Client: A methionine on a target loop lies amid this site, facing the nanobody's CDR3. The target is a cupin-like domain-containing protein from Neoptera, possibly one domain of it: SIDGPLVLQNITRSDFAPFAYSSQPIIIKNAVAHWPALKLLNYSYLKDLYEKVPGAMDEDCQFLHFRSADIKSLKDFFSMPKSRVEMKDGSDLTWYVGWSNCHPVVLEELRKLYPRPHFLPEDAEMPNTDYIFLGFEQGAFMHLDYIPRLMWQAQLQGNKTWVLAPTPECDSVCHTFSFYVEPGDAVLVDTRMWYHGTSIPKGQFALTIQSEYG

The starting nanobody is: QVQLVESGGGSVQAGGSLRLSCAASGQTDNIWIMGWFRQAPGKEREGVAALDTDNGNTYYADSVKGRFTVSLDNAKNTVYLQMNSLKPEDTALYYCAAIGGPLRETLVQRFYLYWGQGTQVTVSA

Predicted starting complex, target first:
């Protein structure tokens, strides 16, 4: 019976090995609390990096605007006034976006801030694409991912609630449930088998990095 | 944690009207979508109507469009389902449900996290 995530902490690679490919939902508390990204990665850092690397915004990237219809691309996103970015412009319209990191130079620079998670099996492959999600209040609509691998998501700033709902393959033993994620935590979910959606507490900002492994 | 309590069910003759209420309590700031579902005897539970509390959009099953209206009273944390032109096939146990995140498909019961106990609506011929 699955009605909540497996919660781990203080784990080594060998501790994680029995769970690495189990496809069960997992939270590893404080798994990435030591990453430079927790202190250094923010809107300004991302904007500066994408602006200084030639072609970084012009690539064929996958951009996800969710409920933010006015933000349709990285160019739109990084052109936002500071007051809109901070939700201090008097607007009631919150924003939440995500995108895949499509440029190899940008990827290399970002991965200096968030190294390969220590708990992943030594031989697990990571793709040449990572995802970045950030915003206010909103989150991802409930959905399944179309990806070939398992994923991890690292909570870097703010808090996030996940809701997981089972696909029919698990209906008899799996239940819809939610869980809360805090800065420094890593979330592991088989997003091909669990419908998942997220939300950020009202009035709060959150930022996460996501990648696949396998 | 969120608690949902339905009220307003009862018996009515075909063509009549009823108004269901669903009061939410607890951590209600975390509610984004509120929905109504129903289950007739011997049938599977089905979505009836939903309301997105962030943007005010409403959604309805085809079988109730034009007859049912969902609305929200933010001050009371209460969602209403106004049911007009009731038919015997509307007879069911009606459930209020809620979730703390956005949905594209709002009438899919597996996506809802919080559920009420239900209130019976009976429509006689």
């Amino acid at each position: 019976s699955i009605d909540g995530p497996l919660v781990l902490q203080n784990i080594t690679r060998s501790d994680f090995a029995p769970f690495a490919y189990s496809s069960q939902p997992i939270i590893i508390k404080n798994a990435v609390a030591h990453w430079p990204a927790l202190k250094l990665l923010n809107y300004s850092y991302l904007k500066d990096l994408y602006e200084k690397v030639p072609g970084a915004m012009d690539e064929d990237c996958q951009f996800l605007h969710f409920r933010s219809a006015d933000i349709k691309s990285l160019k739109d996103f990084f052109s936002m006034p500071k007051s809109r970015v901070e939700m201090k412009d008097g607007s009631d319209l919150t924003w939440y976006v995500g995108w895949s990191n499509c440029h190899p130079v940008v990827l290399e620079e970002l991965r200096k801030l968030y190294p390969r998670p220590h708990f992943l099996p030594e031989d697990a492959e990571m793709p040449n694409t990572d995802y970045i999600f950030l915003g206010f209040e909103q989150g991802a609509f409930m959905h399944l991912d179309y990806i070939p691998r398992l994923m991890w998501q690292a909570q870097l700033q703010g808090n996030k609630t996940w809701v997981l709902a089972p696909t029919p393959e698990c209906d008899s033993v799996c239940h819809t449930f939610s869980f809360y994620v805090e800065p420094g935590d890593a979330v592991l979910v088989d997003t091909r088998m669990w419908y998942h959606g997220t939300s950020i507490p009202k009035g709060q900002f959150a930022l996460t990095i996501q990648s696949e492994y396998g | 944690q969120v608690q949902l309590v339905e009220s307003g069910g009862g018996s009515v003759q075909a063509g009549g009207s009823l108004r269901l209420s669903c009061a939410a309590s607890g951590q209600t700031d975390n509610i984004w979508i509120m929905g109504w579902f129903r289950q007739a005897p011997g049938k599977e539970r089905e979505g009836v109507a939903a309301l997105d509390t962030d943007n005010g959009n409403t959604y309805y099953a085809d079988s109730v469009k034009g007859r049912f209206t969902v609305s929200l009273d933010n001050a009371k944390n209460t969602v209403y389902l106004q049911m007009n032109s009731l038919k015997p096939e509307d007879t069911a146990l009606y459930y209020c449900a809620a979730i703390g995140g956005p949905l594209r498909e709002t009438l899919v019961q597996r996506f809802y996290l919080y559920w009420g106990q239900g209130t019976q609506v009976t429509v006689s011929a």

Consultant: That methionine is the target's M142; numbering is sequential along each chain, not an antibody scheme. All structures, and all verdicts on binding, are computed rather than measured.

Client: The first round is G100V in CDR3, where glycine's backbone hydrogen-bonds to target S199. What happens?

Consultant: It is predicted to diminish binding greatly. No reliable binding arrangement emerges, so contacts cannot explain why. The start remains the running best.

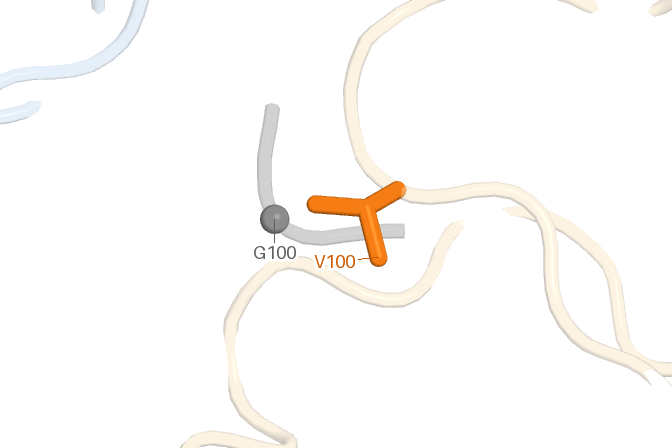
G100V is shown with the old residue gray and the new orange; target residues, blue in other close-ups, are too distant to draw. The close-ups each come from a single predicted structure, whose polar contacts are dashed; the discussion ignores those that don't recur across predictions.

Client: What about I33F in CDR1? Isoleucine has no lasting target contact.

Consultant: This is expected to be a stronger binder and becomes the running best. Phenylalanine makes no lasting contact either, and binder R110 loses its hydrogen bond to target P166's backbone. The benefit may be indirect, perhaps through loop support.

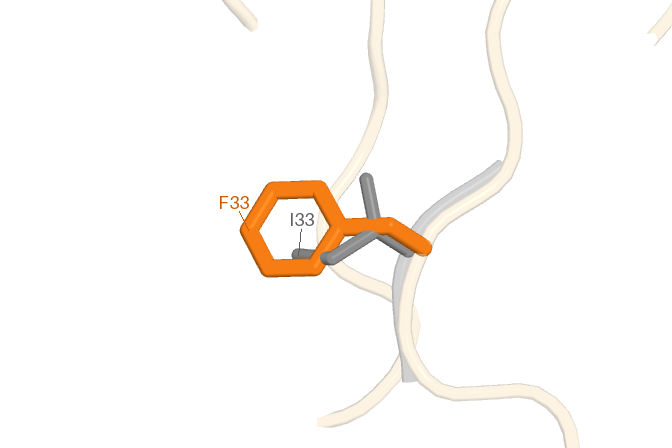
I33F is shown with no target residue near enough to draw.

Client: And L103V, where CDR3's leucine rests against target M142?

Consultant: That is predicted to diminish binding sharply. Valine still touches M142, and binder R110 regains its bond to target P166. A shorter side chain, branched near the backbone, may fit poorly.

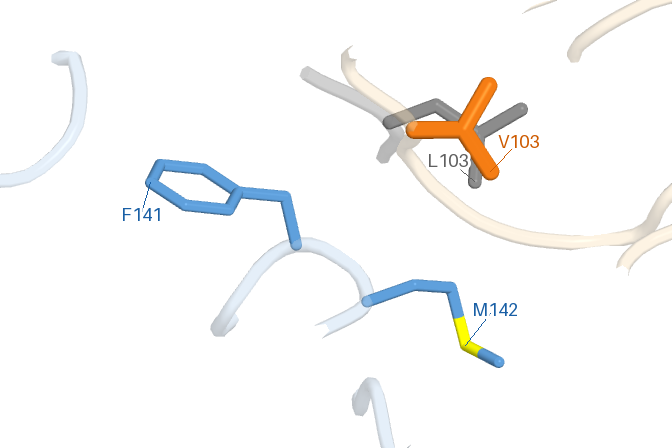
L103V is shown with target F141 and M142.

Client: Suppose that leucine on target M142 becomes arginine, L103R?

Consultant: Expect a weaker binder. Arginine meets target F141 instead, and the nanobody shifts: its W32 moves from target E137 and Q138 to F141, V163 and G197, while its D52 loses a salt bridge to target R67. Charge probably suits the methionine's greasy surface poorly.

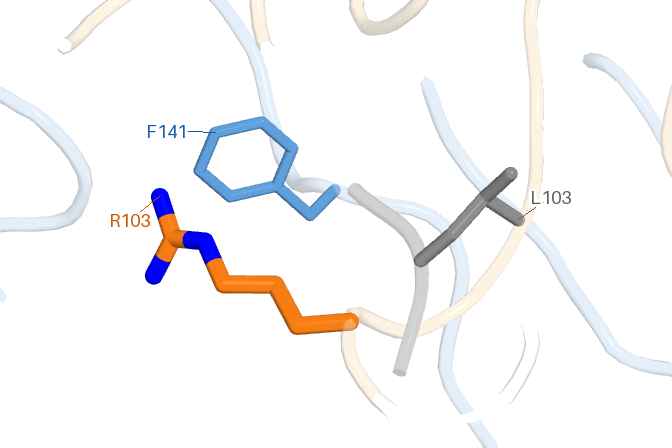
L103R is shown with target F141, the old binder overlaid on the new pose.

Client: What does G100V do with I33F present? Glycine's backbone still bonds to target S199.

Consultant: Here it is predicted to boost binding, making I33F/G100V the running best. Valine keeps the backbone bond, though binder D54 loses its salt bridge to target R67. Only I33F distinguishes this from the first round, so it may help CDR3 accommodate valine.

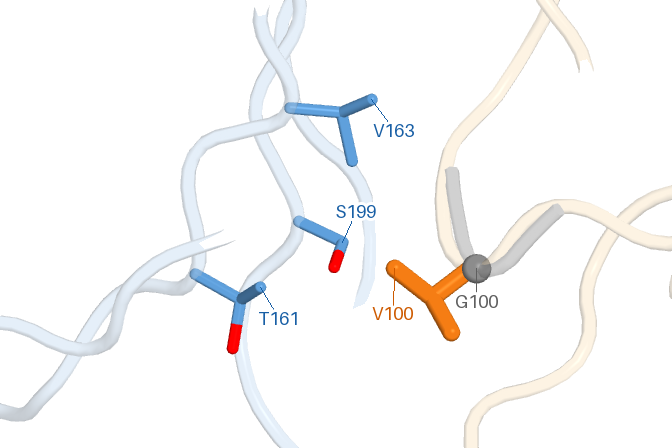
G100V is shown with target T161, V163 and S199.

Client: How about R104G in CDR3? Arginine lies against target F141.

Consultant: The variant is expected to be a weaker binder. Glycine only grazes F141, suggesting that arginine's long side chain usefully covers the ring.

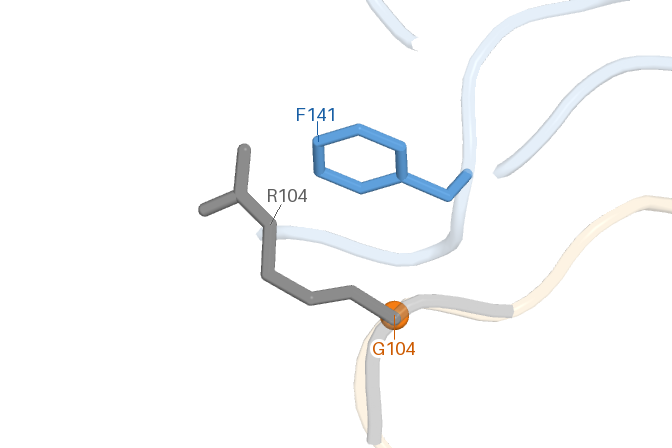
R104G is shown with target F141.

Client: CDR3's F111 contacts target M142 and Y195. What about F111L?

Consultant: It is predicted to diminish binding severely. No dependable pose emerges; losing the flat aromatic surface is one possible cause.

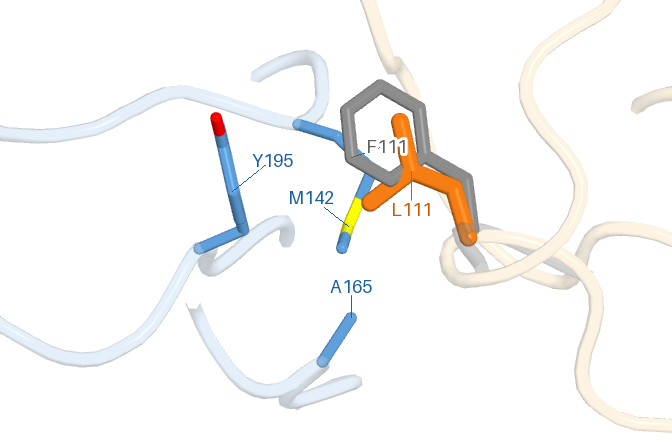
F111L is overlaid on the earlier design's pose, with target M142, A165 and Y195.

Client: And F111V, replacing the same ring beside target M142 and Y195?

Consultant: A far weaker binder is expected. Valine keeps M142 but loses Y195, probably because it is too short to span both.

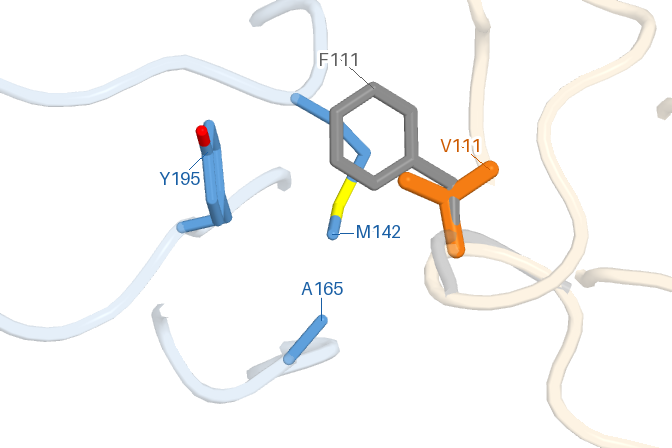
F111V is shown with target M142, A165 and Y195.

Client: What of P102L? This CDR3 proline lines target G139, A140 and F141, and bonds backbone to backbone with M142.

Consultant: It is predicted to leave binding about unchanged, so the running best keeps proline. Leucine preserves the backbone bond and trades target A140 for R67, which binder W32 stops touching. The position apparently tolerates another nonpolar side chain.

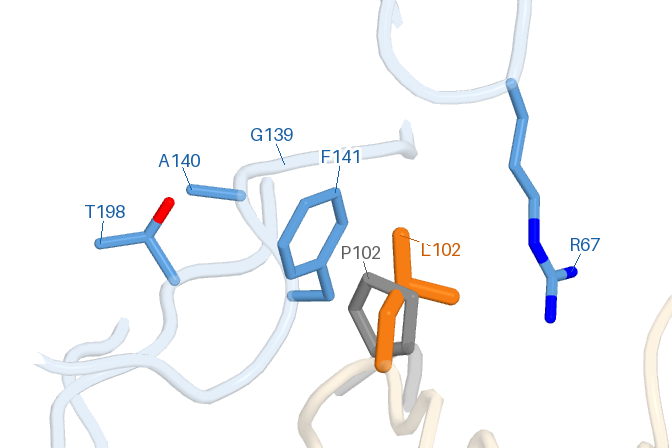
P102L is shown with target R67, G139, A140, F141 and T198.

Client: How does F111W fare, enlarging the ring against target M142 and Y195?

Consultant: It is expected to be a much weaker binder. Tryptophan touches both, plus target A165, but M142 loses its backbone bond with binder P102 and its contact with binder I99. The extra bulk may lever the loop away.

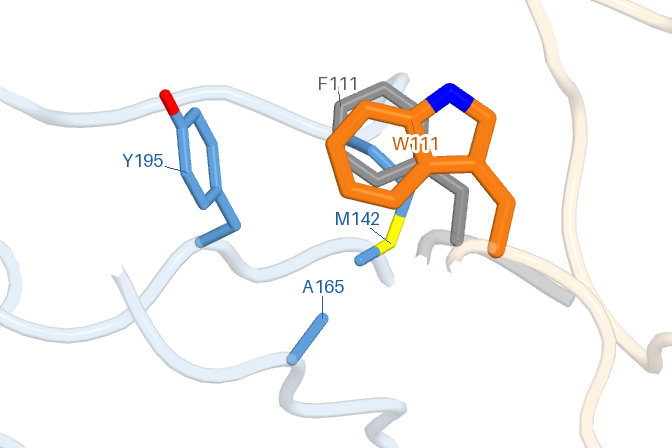
F111W is shown with target M142, A165 and Y195.

Client: Next is R110L. In CDR3, arginine forms a salt bridge with target D171, touches Y195, and hydrogen-bonds to P166's backbone and, through its own backbone, T176.

Consultant: That is predicted to diminish binding greatly. Only the T176 bond survives, although binder D54 regains target R67. Leucine offers neither charge nor side-chain hydrogen bonds, which likely explains the loss.

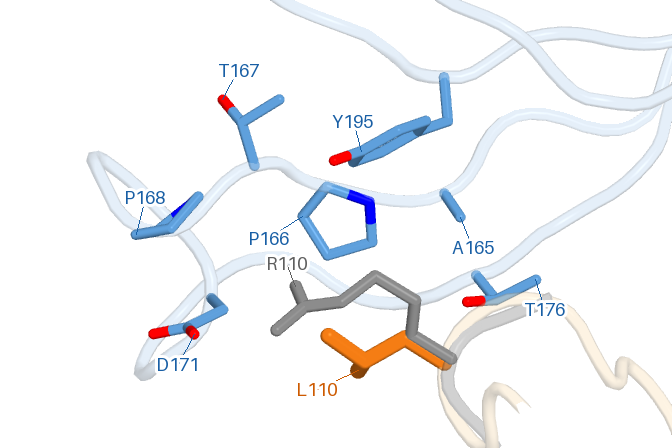
R110L is shown with target residues including P166, D171, T176 and Y195.

Client: And P102R, replacing the proline along target G139 to M142?

Consultant: Expect a far weaker binder. Arginine keeps the backbone bond, touches target F141 and hydrogen-bonds to Q138, but also lies against R67. Repulsion between the positive charges plausibly outweighs the gains, including binder D54's restored salt bridge.

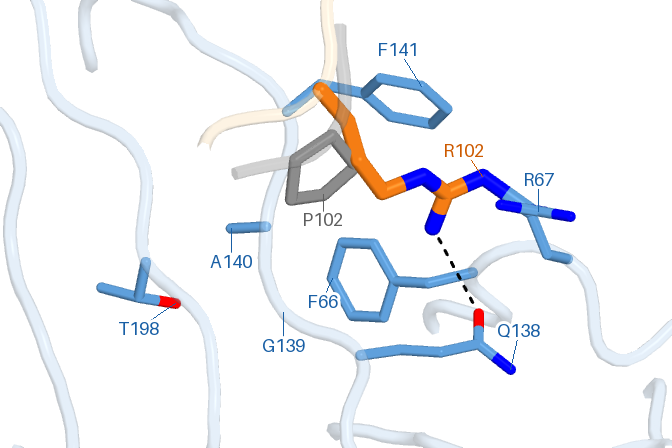
P102R is shown with target residues including R67, Q138 and F141.

Client: What about L103I, an isomer of the leucine on target M142?

Consultant: It is predicted to diminish binding. Isoleucine still meets M142, but binder I99 loses target V163. As with valine, branching near the backbone may disturb the loop's fit.

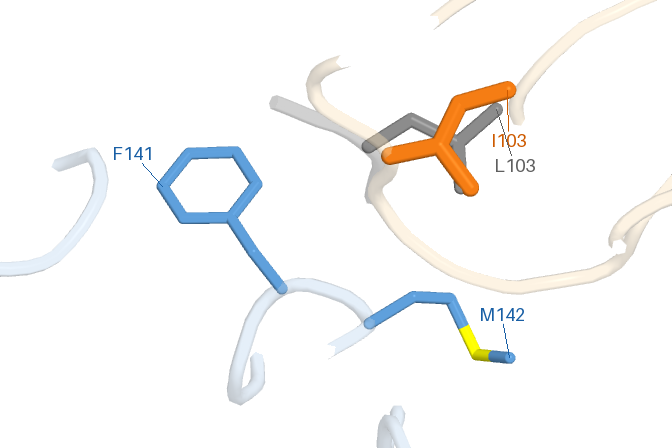
L103I is shown with target F141 and M142.

Client: In CDR2, D52 forms a salt bridge with target R67. What does D52W do?

Consultant: The result is expected to be a weaker binder. Tryptophan leans on R67, and binder I99 loses target M142. Ring packing seems a poor substitute for charge pairing.

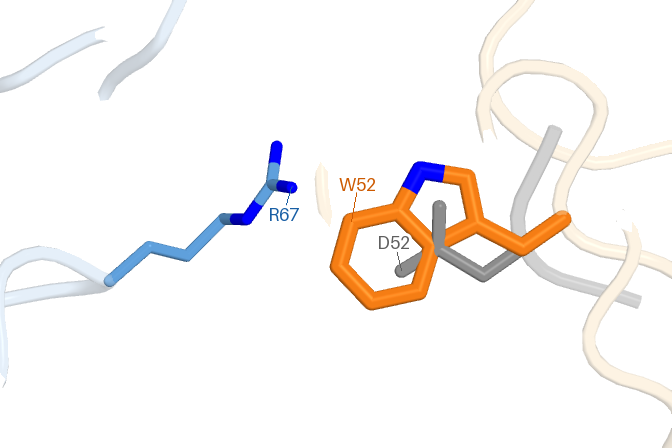
D52W is shown with target R67.

Client: And G101V? This CDR3 glycine just brushes target T198 and S199.

Consultant: The change is predicted to boost binding and joins the running best. Valine nestles among target M142, V163, G197 and T198, probably filling a vacant hollow. Binder D54 and P102 gain contact with target R67, while binder I99 leaves M142.

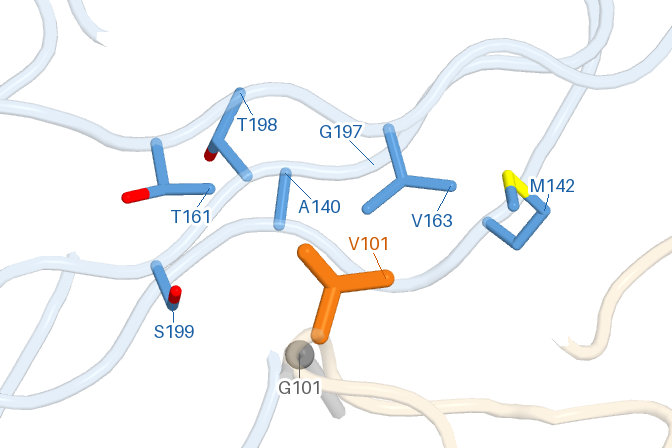
G101V is shown with target residues including M142, V163, G197 and T198.

Client: What about V101Y, replacing that valine among target M142, V163, G197 and T198?

Consultant: It is predicted to diminish binding drastically. No trustworthy pose results; tyrosine is presumably too large for the hollow.

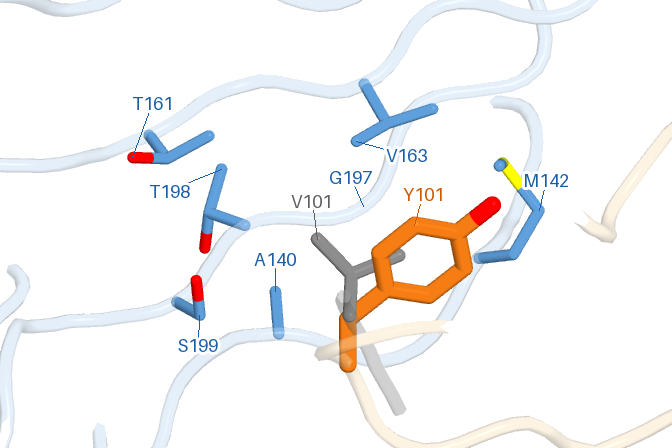
V101Y is shown with target residues including M142, V163, G197 and T198.

Client: Which design is best overall?

Consultant: I33F/G100V/G101V, which has a confidently modelled interface and is expected to be a far stronger binder than the start: QVQLVESGGGSVQAGGSLRLSCAASGQTDNIWFMGWFRQAPGKEREGVAALDTDNGNTYYADSVKGRFTVSLDNAKNTVYLQMNSLKPEDTALYYCAAIVVPLRETLVQRFYLYWGQGTQVTVSA

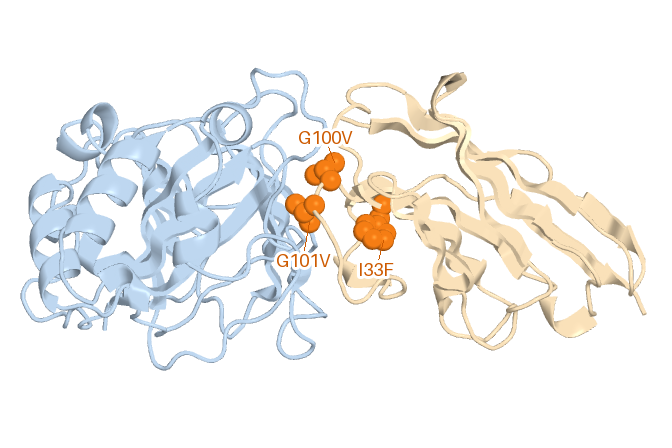
The final complex shows the target pale blue, the binder pale orange and the I33F/G100V/G101V side chains as orange spheres.

Client: So what does this target want from a binder?

Consultant: The predictions favor a closely fitted, nonpolar CDR3 surface around target M142. On the binder, that means valine at 101, leucine at 103, phenylalanine at 111, and proline or leucine at 102 with its backbone bond intact. Around these, they favor binder R110 paired with target D171, binder D52 paired with target R67, and binder R104 covering target F141. Binder F33 helps without steady contact, and V100 is favored only once F33 is present.

They disfavor removing those salt bridges and, on the binder, positive charge at 102 or 103, branching near the backbone at 103, a bulky ring at 101, and either shrinking or enlarging the side chain at 111.